# Fitting a nanobody to a DUF2283 protein

The target, a bacterial DUF2283 domain-containing protein, presents acidic side chains alongside small hydrophobic patches. A binder must cover the greasy surfaces without stranding carboxylates away from water or a polar partner.

Target sequence: MTDVTCDPEADAVHVRIGQGQIAKTQEAGPFIYDFDAEGRILGSEILSAKHVLAPGDWLAAPVPKAPRSDAAE

Starting nanobody, numbered sequentially rather than by an antibody convention: QVQLQESGGGLVQAGGSLRLSCAVSGSISSILKTDWYRQAPGKQRELVASLYRGGGTDYADSVKGRFTITRDNAKNTVYLQMNSLKPEDTAVYYCHAVRRDGDRPYGLVHYWGQGTQVTVSS

The predicted pose of the binder on its target:
């Protein structure tokens, strides 16, 4: 089971691969890679998804949960 | 929080040039990507150009070679230089930015400007 979300408003896809706390991120064009403290990948955020990704199952991926709304109140 | 303010729109003759500005304020260091979108009457909003925090860029095919997106870090301003303008470039142009939501691994926050009108006369 793939833990993939698609945010159509952001044109962004997120893929979660591992569990853990993000210790650092790196960026390469539309790709953001999240790493744990041991330098192992936790996941990736893919920006400009319609331009970057070939069509596939990600088009039907669930929308991510709404951002934390208590910060706006 | 991020605020975006567009400027530089107007009326220009076909073949002319125009530079749009998007002044960015607030939590600027957290912005991952800044874009220009446009929307012509009766059409869907479309992506025109993207600038990633690491310096990479992307352009819609219809503007590639004519439009250039840049950033002036001293002024916290993103520009869209539009050359060789055509009547089909007529649209409201919107600045858009995306940042991470704090320490969440897959939460993105979007900001939109109010838009600036560009009209290209033939």
């Amino acid at each position: 089971m793939t833990d993939v979300t698609c945010d159509p408003e952001a044109d962004a896809v997120h893929v979660r691969i591992g569990q853990g706390q993000i210790a650092k991120t790196q960026e390469a064009g539309p790709f953001i890679y999240d790493f744990d403290a041991e330098g192992r990948i936790l996941g990736s955020e893919i920006l400009s998804a319609k331009h970057v990704l070939a069509p596939g199952d990600w088009l039907a991926a669930p929308v991510p949960k709404a951002p934390r709304s208590d910060a706006a109140e | 929080q991020v605020q975006l303010q567009e400027s530089g729109g107007g009326l220009v003759q076909a073949g002319g040039s125009l530079r749009l500005s998007c002044a960015v304020s607030g939590s600027i260091s957290s912005i991952l990507k800044t874009d220009w979108y446009r929307q012509a009457p009766g059409k869907q909003r479309e992506l025109v150009a993207s600038l990633y925090r690491g310096g990479g860029t992307d352009y819609a095919d219809s503007v590639k070679g004519r439009f250039t997106i840049t950033r002036d870090n001293a002024k916290n301003t993103v520009y869209l230089q539009m050359n060789s303008l055509k009547p089909e470039d007529t649209a409201v142009y919107y600045c858009h930015a995306v940042r991470r939501d704090g320490d969440r691994p897959y939460g993105l926050v979007h900001y939109w400007g109010q838009g600036t009108q560009v009209t290209v006369s033939s």

All structures and binding effects here come from computation, and none has been measured. Each mutant is built on and compared with the best design so far, called the reference. Mutations are always in the binder.

## CDR2 and the hydrophobic contacts

If Y52W and D103R are introduced into the binder, binding is predicted to weaken. In the starting design, Tyr52 of CDR2 rests on target Gly29 and Pro30 and hydrogen-bonds to target Ser48, while Asp103 of CDR3 grazes target Arg68. Tryptophan removes the hydroxyl, and arginine could bring like charges together. The mutant has no reliable placement, however, so neither explanation can be checked.

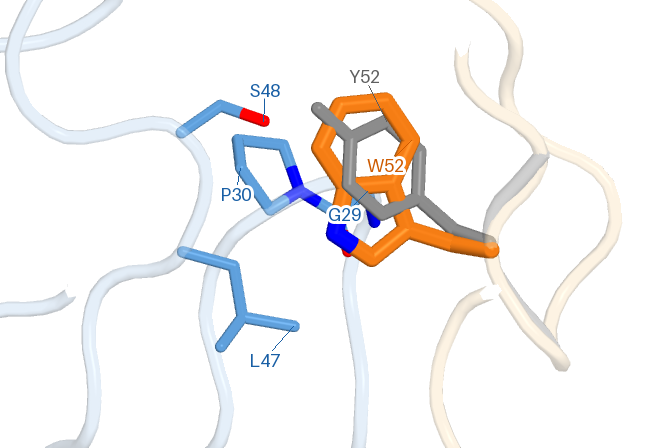
Y52W overlaid on the earlier pose near target Gly29, Pro30, Leu47 and Ser48, with the old side chain gray, the new one orange and target residues blue. The close-ups each come from a single predicted structure, whose polar contacts are dashed; the description keeps to bonds found in a majority of the models.

Binding-wise, the L32F, R104S, L108G mutant is predicted to be impaired. Leu32 in CDR1 normally meets target Ile32, Leu108 in CDR3 lies against target Glu45, and Arg104 has no stable partner. Enlarging one leucine and stripping away the other's side chain could spoil the fit, but the new complex is too uncertain to show this.

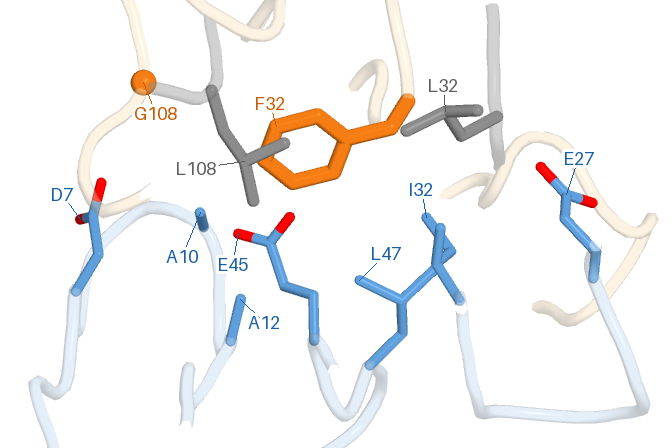
L32F and L108G, with target residues including Ile32, Glu45 and Leu47.

Y52W with Y106E is computed to be roughly neutral for binding. Trp52 trades the hydrogen bond to target Ser48 for one to the Gly29 backbone, and adds packing against target Leu47 and Ser48. Position 106 in CDR3, previously unengaged, forms a salt bridge to target Arg16. These additions bring no clear advantage, and the starting design remains the reference.

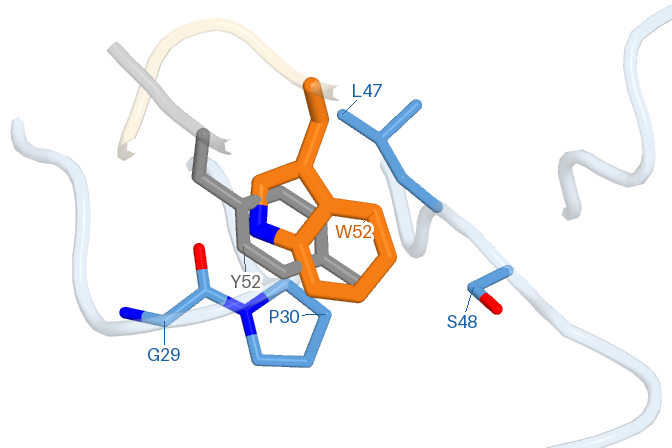
Y52W beside target Gly29, Pro30, Leu47 and Ser48.

## CDR3 and the acidic residues

Against this target, R100K with H110F is predicted to be unfavorable. Binder Arg100 bridges target Asp34 and Glu45, while His110 hydrogen-bonds to target Asp7 and touches Glu9 and Ala10. Lysine keeps the charge but lacks arginine's broad hydrogen-bonding group, and phenylalanine cannot replace histidine's polar bond. With no dependable model of the mutant, either could be responsible.

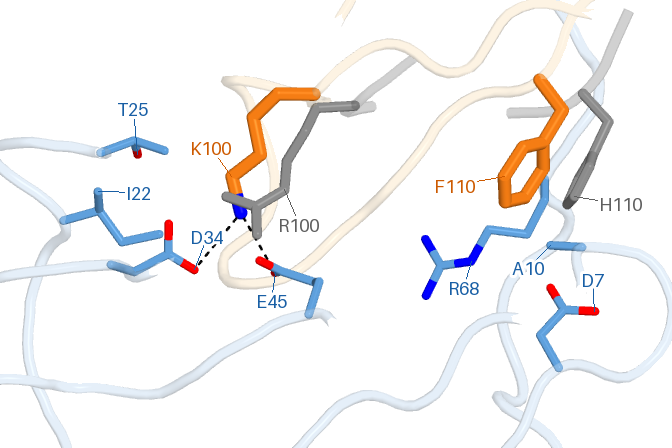
H110F and R100K, with target residues including Asp7, Ala10, Asp34 and Glu45.

The D58N, R100T, D101S mutant should, by prediction, bind less tightly than the reference. Asp58 in CDR2 lies against target His51, and Asp101 in CDR3 only brushes target Pro67 and Arg68. The mutant's placement is unresolved, but short, neutral threonine cannot reproduce Arg100's salt bridges. That is a plausible cause, although the accompanying mutations prevent a firm assignment.

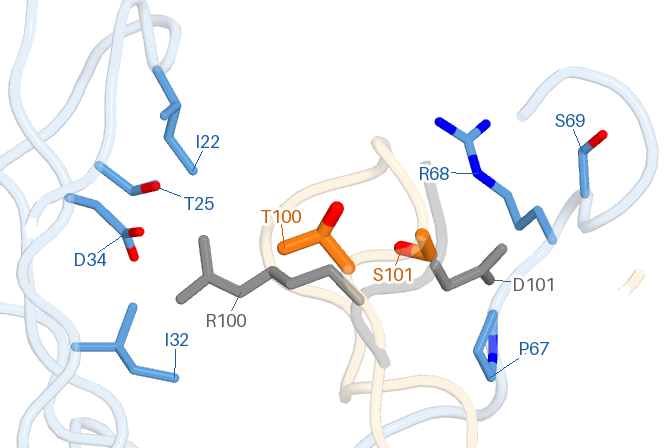
R100T and D101S, with target residues including Asp34, Pro67 and Arg68.

## Position 52 and the middle of CDR3

If Y52R and D101Y are introduced, binding is expected to improve. Arg52 keeps the hydrogen bond to target Ser48 and lies along Pro30, Leu47 and Ser48, a reminder that arginine offers a hydrocarbon stem as well as a polar tip. Tyr101 settles against target Pro67, a natural partner for an aromatic ring. Elsewhere, binder Lys33 and Tyr37 bond to the backbones of target Ala10 and Glu9, respectively, and framework Arg45 pairs with Glu9's charge. Credit cannot be divided, and both mutations enter the reference.

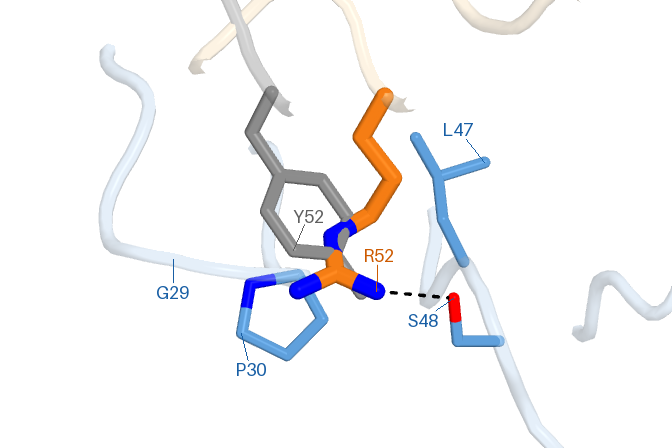
Y52R beside target Gly29, Pro30, Leu47 and Ser48.

In modelled binding, the T34L, R52W, Y106E mutant is impaired. Trp52 preserves arginine's packing but loses the hydrogen bond to target Ser48. Position 34 in CDR1 stays unengaged, and Glu106, like the tyrosine before it, only skims the target around Pro64. Binder Asp58 also comes close to target Asp11, so repulsion may add to the cost of the missing bond.

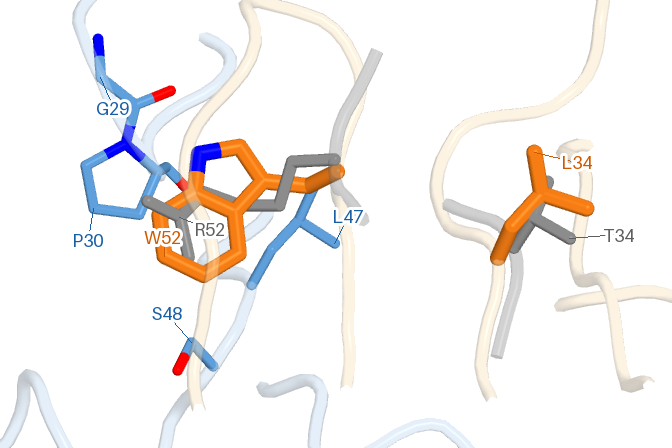
R52W and T34L, with target Gly29, Pro30, Leu47 and Ser48.

The combination D103R, Y106E and H110P is computed to be unfavorable for binding. Positions 103 and 106 make only glancing contacts before and after. Pro110 still touches target Glu9 but gives up histidine's contact with Ala10 and bond to Asp7, and binder Tyr37 loses its backbone bond. New contacts, including one from framework Trp112 to target Glu9, apparently do not compensate.

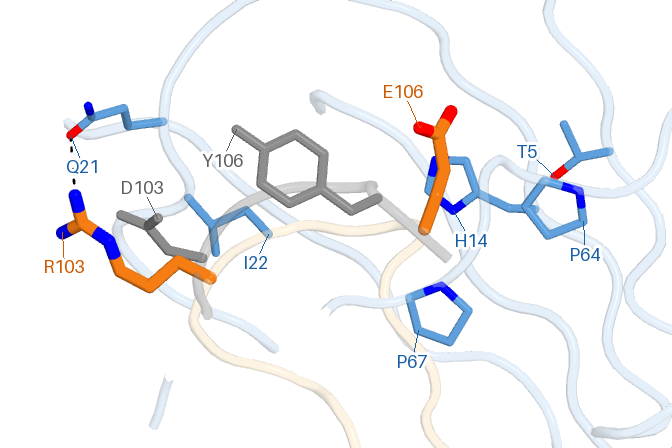
Y106E and D103R, with target residues including His14, Gln21, Ile22 and Pro64.

For D103I, P105G and Y106K against this target, the prediction is essentially no effect. Ile103 loses a faint contact with target Ile22, position 105 remains unengaged, and Lys106 merely brushes target His14 and Lys65. Binder Tyr101 gains packing on target Ala66. This stretch of CDR3 seems to contribute little in this pose, and the reference stays.

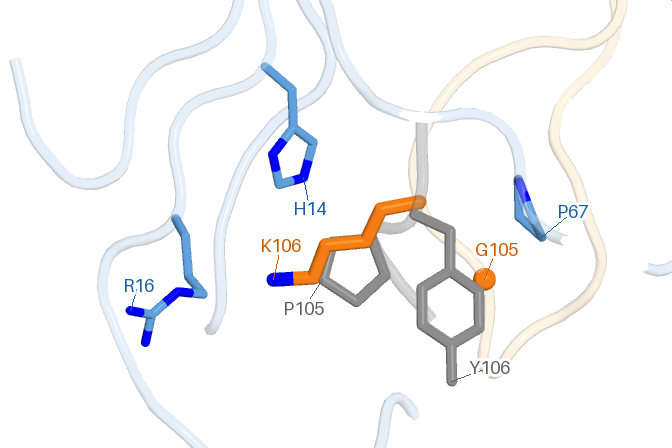
Y106K and P105G near target His14, Arg16 and Pro67.

## Around target Pro30, Ser48 and His51

The R52W, D103R mutant is expected to bind less tightly than the reference. Trp52 packs against and bonds to target Gly29, but loses the Ser48 hydrogen bond and the Leu47 contact. Arg103 just grazes target Ile22, as aspartate did. The larger contact changes are at position 52, suggesting that the new backbone bond is a poor exchange here.

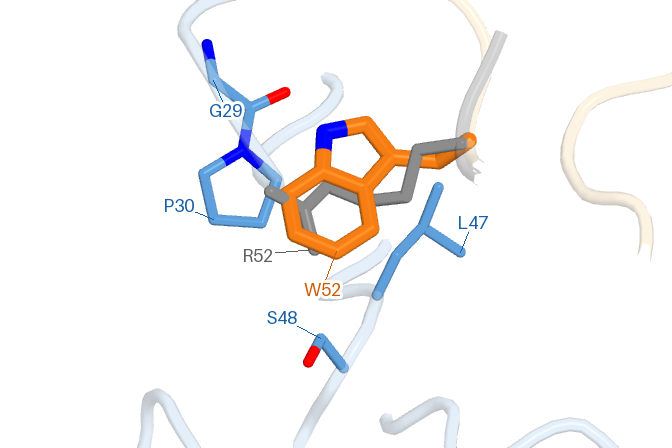
R52W with target Gly29, Pro30, Leu47 and Ser48.

If K33T and R52W are introduced, predicted binding weakens. Thr33 in CDR1 touches target Leu47 but no longer makes lysine's bond to the Ala10 backbone. Trp52 covers target Gly29, Pro30, Leu47 and Ser48 without hydrogen-bonding to Ser48. Binder Arg45 also loses its salt bridge, and Leu108 leaves target Glu45. The added packing seems insufficient to offset these losses.

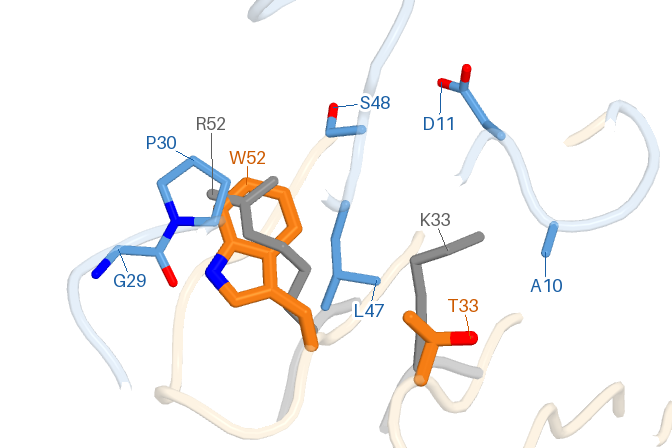
R52W and K33T, with target residues including Ala10, Pro30, Leu47 and Ser48.

Binding-wise, the R52W, D58P, H110P mutant is predicted to be improved. This time Trp52 keeps the hydrogen bond to target Ser48 while covering Gly29 and Pro30 and reaching His51 and Val52. Pro58 retains contact with target His51, though it loses aspartate's own bond to Ser48, and binder Gly54 makes a backbone-to-backbone bond with target Gly29. Pro110 touches target Glu9 without the Asp7 bond, and the polar links from binder Lys33, Tyr37 and Arg45 disappear.

R52W and H110P have each appeared in mutants that ranked lower, so context matters. Proline at 58 may help seat the tryptophan by stiffening the backbone or removing a charge, but it is never tested alone. All three mutations are carried forward.

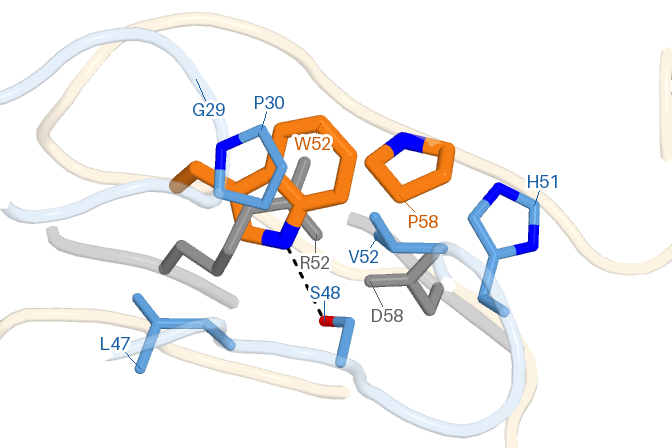
R52W and D58P with target Gly29, Pro30, Leu47, Ser48, His51 and Val52.

## The CDR2 turn and the target's C-terminal segment

G56S, P58D and Y101D together are computed to be strongly unfavorable for binding. The mutant cannot be placed with confidence. In the reference, Pro58 rests on target His51 and Tyr101 on target Pro67. Gly56 has no steady partner, but glycine permits backbone shapes that serine disfavors. Disturbing CDR2 at both 56 and 58 is one possible explanation.

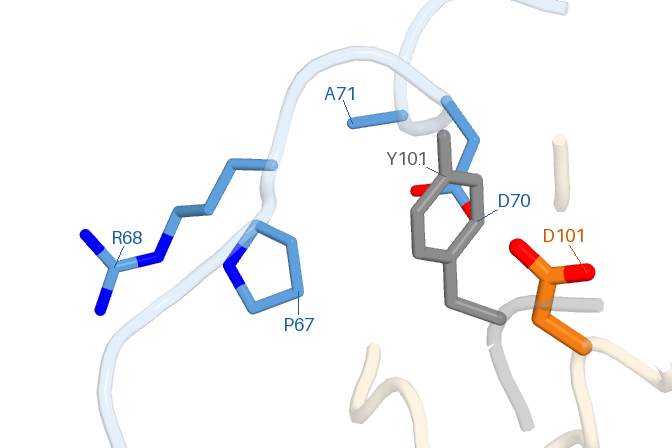
Y101D near target Pro67, Arg68, Asp70 and Ala71.

Against this target, K33T, Y101D and D103R together are predicted to be favorable. Thr33 keeps lysine's contact with target Leu47, Asp101 gives up the packing on target Pro67, and Arg103 moves from brushing target Ile22 to brushing Ser69 and Ala72. These local changes hardly explain the gain.

The whole binder shifts, however, engaging its framework: Tyr37 bonds to target Asp11, Arg45 regains target Glu9, and binder Leu47 meets target His51, which Trp52 leaves. The benefit may lie in this new seating. The mutant becomes the reference, with aspartate restored at 101.

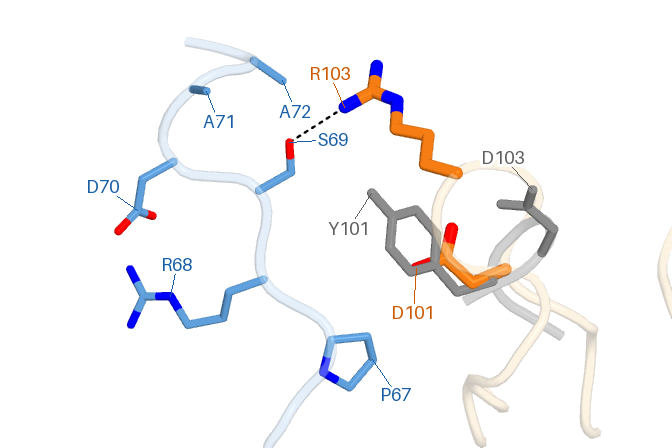
Y101D and D103R beside the target segment from Pro67 to Ala72.

The G54F, Y59D, R104V mutant is expected to bind far less tightly than the reference. No trustworthy pose emerges. Gly54 had bonded through its backbone to target Gly29, a close approach that phenylalanine could obstruct. Tyr59 had only grazed target His51, whereas Arg104 had lain along target Pro67 and Arg68, a reach that valine probably cannot match.

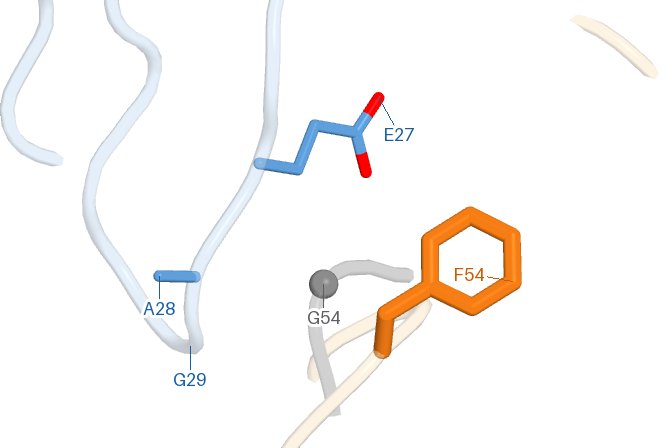
G54F near target Glu27, Ala28 and Gly29.

If R53K, G55Y and R104E are introduced, modelled binding weakens. Lys53 preserves arginine's salt bridge to target Glu27, and Tyr55 touches target Gly29 as lightly as glycine did. Glu104 retains only a trace of the packing on target Pro67 and none on Arg68, despite its complementary charge. That loss, or strain in the CDR2 turn, may outweigh binder Tyr106's new contacts with target His14 and Asp34. The reference stands.

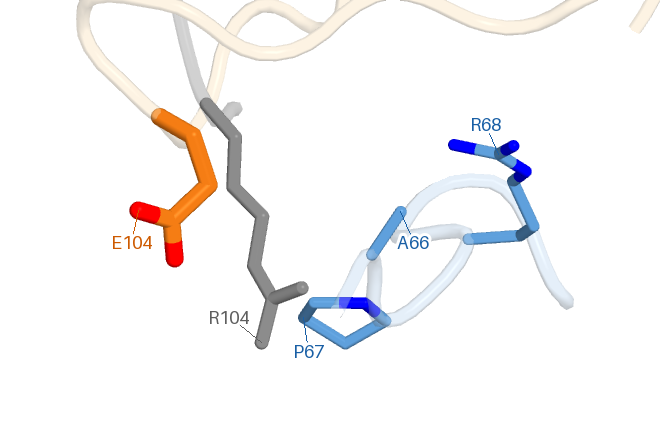
R104E near target Ala66, Pro67 and Arg68.

## The whole interface

The best design overall carries K33T, Y52W, D58P, D103R and H110P. It is predicted to bind far better than the starting nanobody, with moderate confidence in its modelled interface.

Final sequence: QVQLQESGGGLVQAGGSLRLSCAVSGSISSILTTDWYRQAPGKQRELVASLWRGGGTPYADSVKGRFTITRDNAKNTVYLQMNSLKPEDTAVYYCHAVRRDGRRPYGLVPYWGQGTQVTVSS

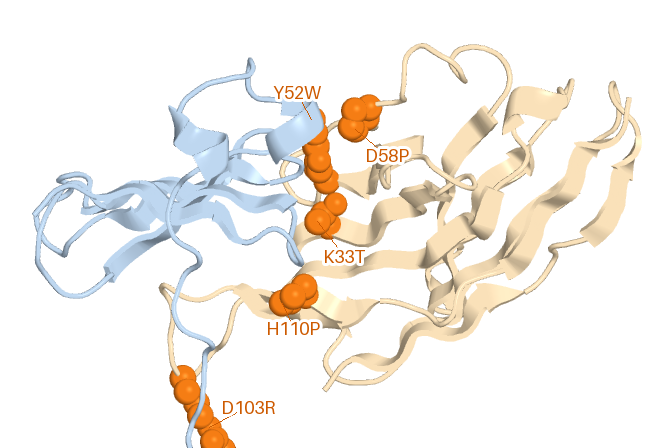
The final complex, with the target pale blue, the binder pale orange and side chains that differ from the start shown as orange spheres.

The predictions favor positive charges facing the target's carboxylates: binder Arg100 at Asp34 and Glu45, Arg53 at Glu27, and Arg45 at Glu9. Polar aromatics complete this face, with binder Tyr37 bonding to target Asp11, and His96 and Trp112 to target Glu9.

At binder position 52, they favor a large side chain that both covers target Pro30 and hydrogen-bonds to Ser48. Arginine can do this, as can tryptophan in the designs with Pro58. Compact side chains supply further packing: binder Leu32 on target Ile32, Thr33 on Leu47, Pro58 on His51, Leu108 on Glu45, and Pro110 on Glu9 and Ala10. Arg104 offers a long side chain to target Pro67 and Arg68.

The predictions argue against replacing binder Arg100, enlarging the CDR2 glycines, removing Leu108's side chain, or making position 104 short or acidic once it engages the target. Because every mutation is tested alongside others, these preferences remain inferences about combinations.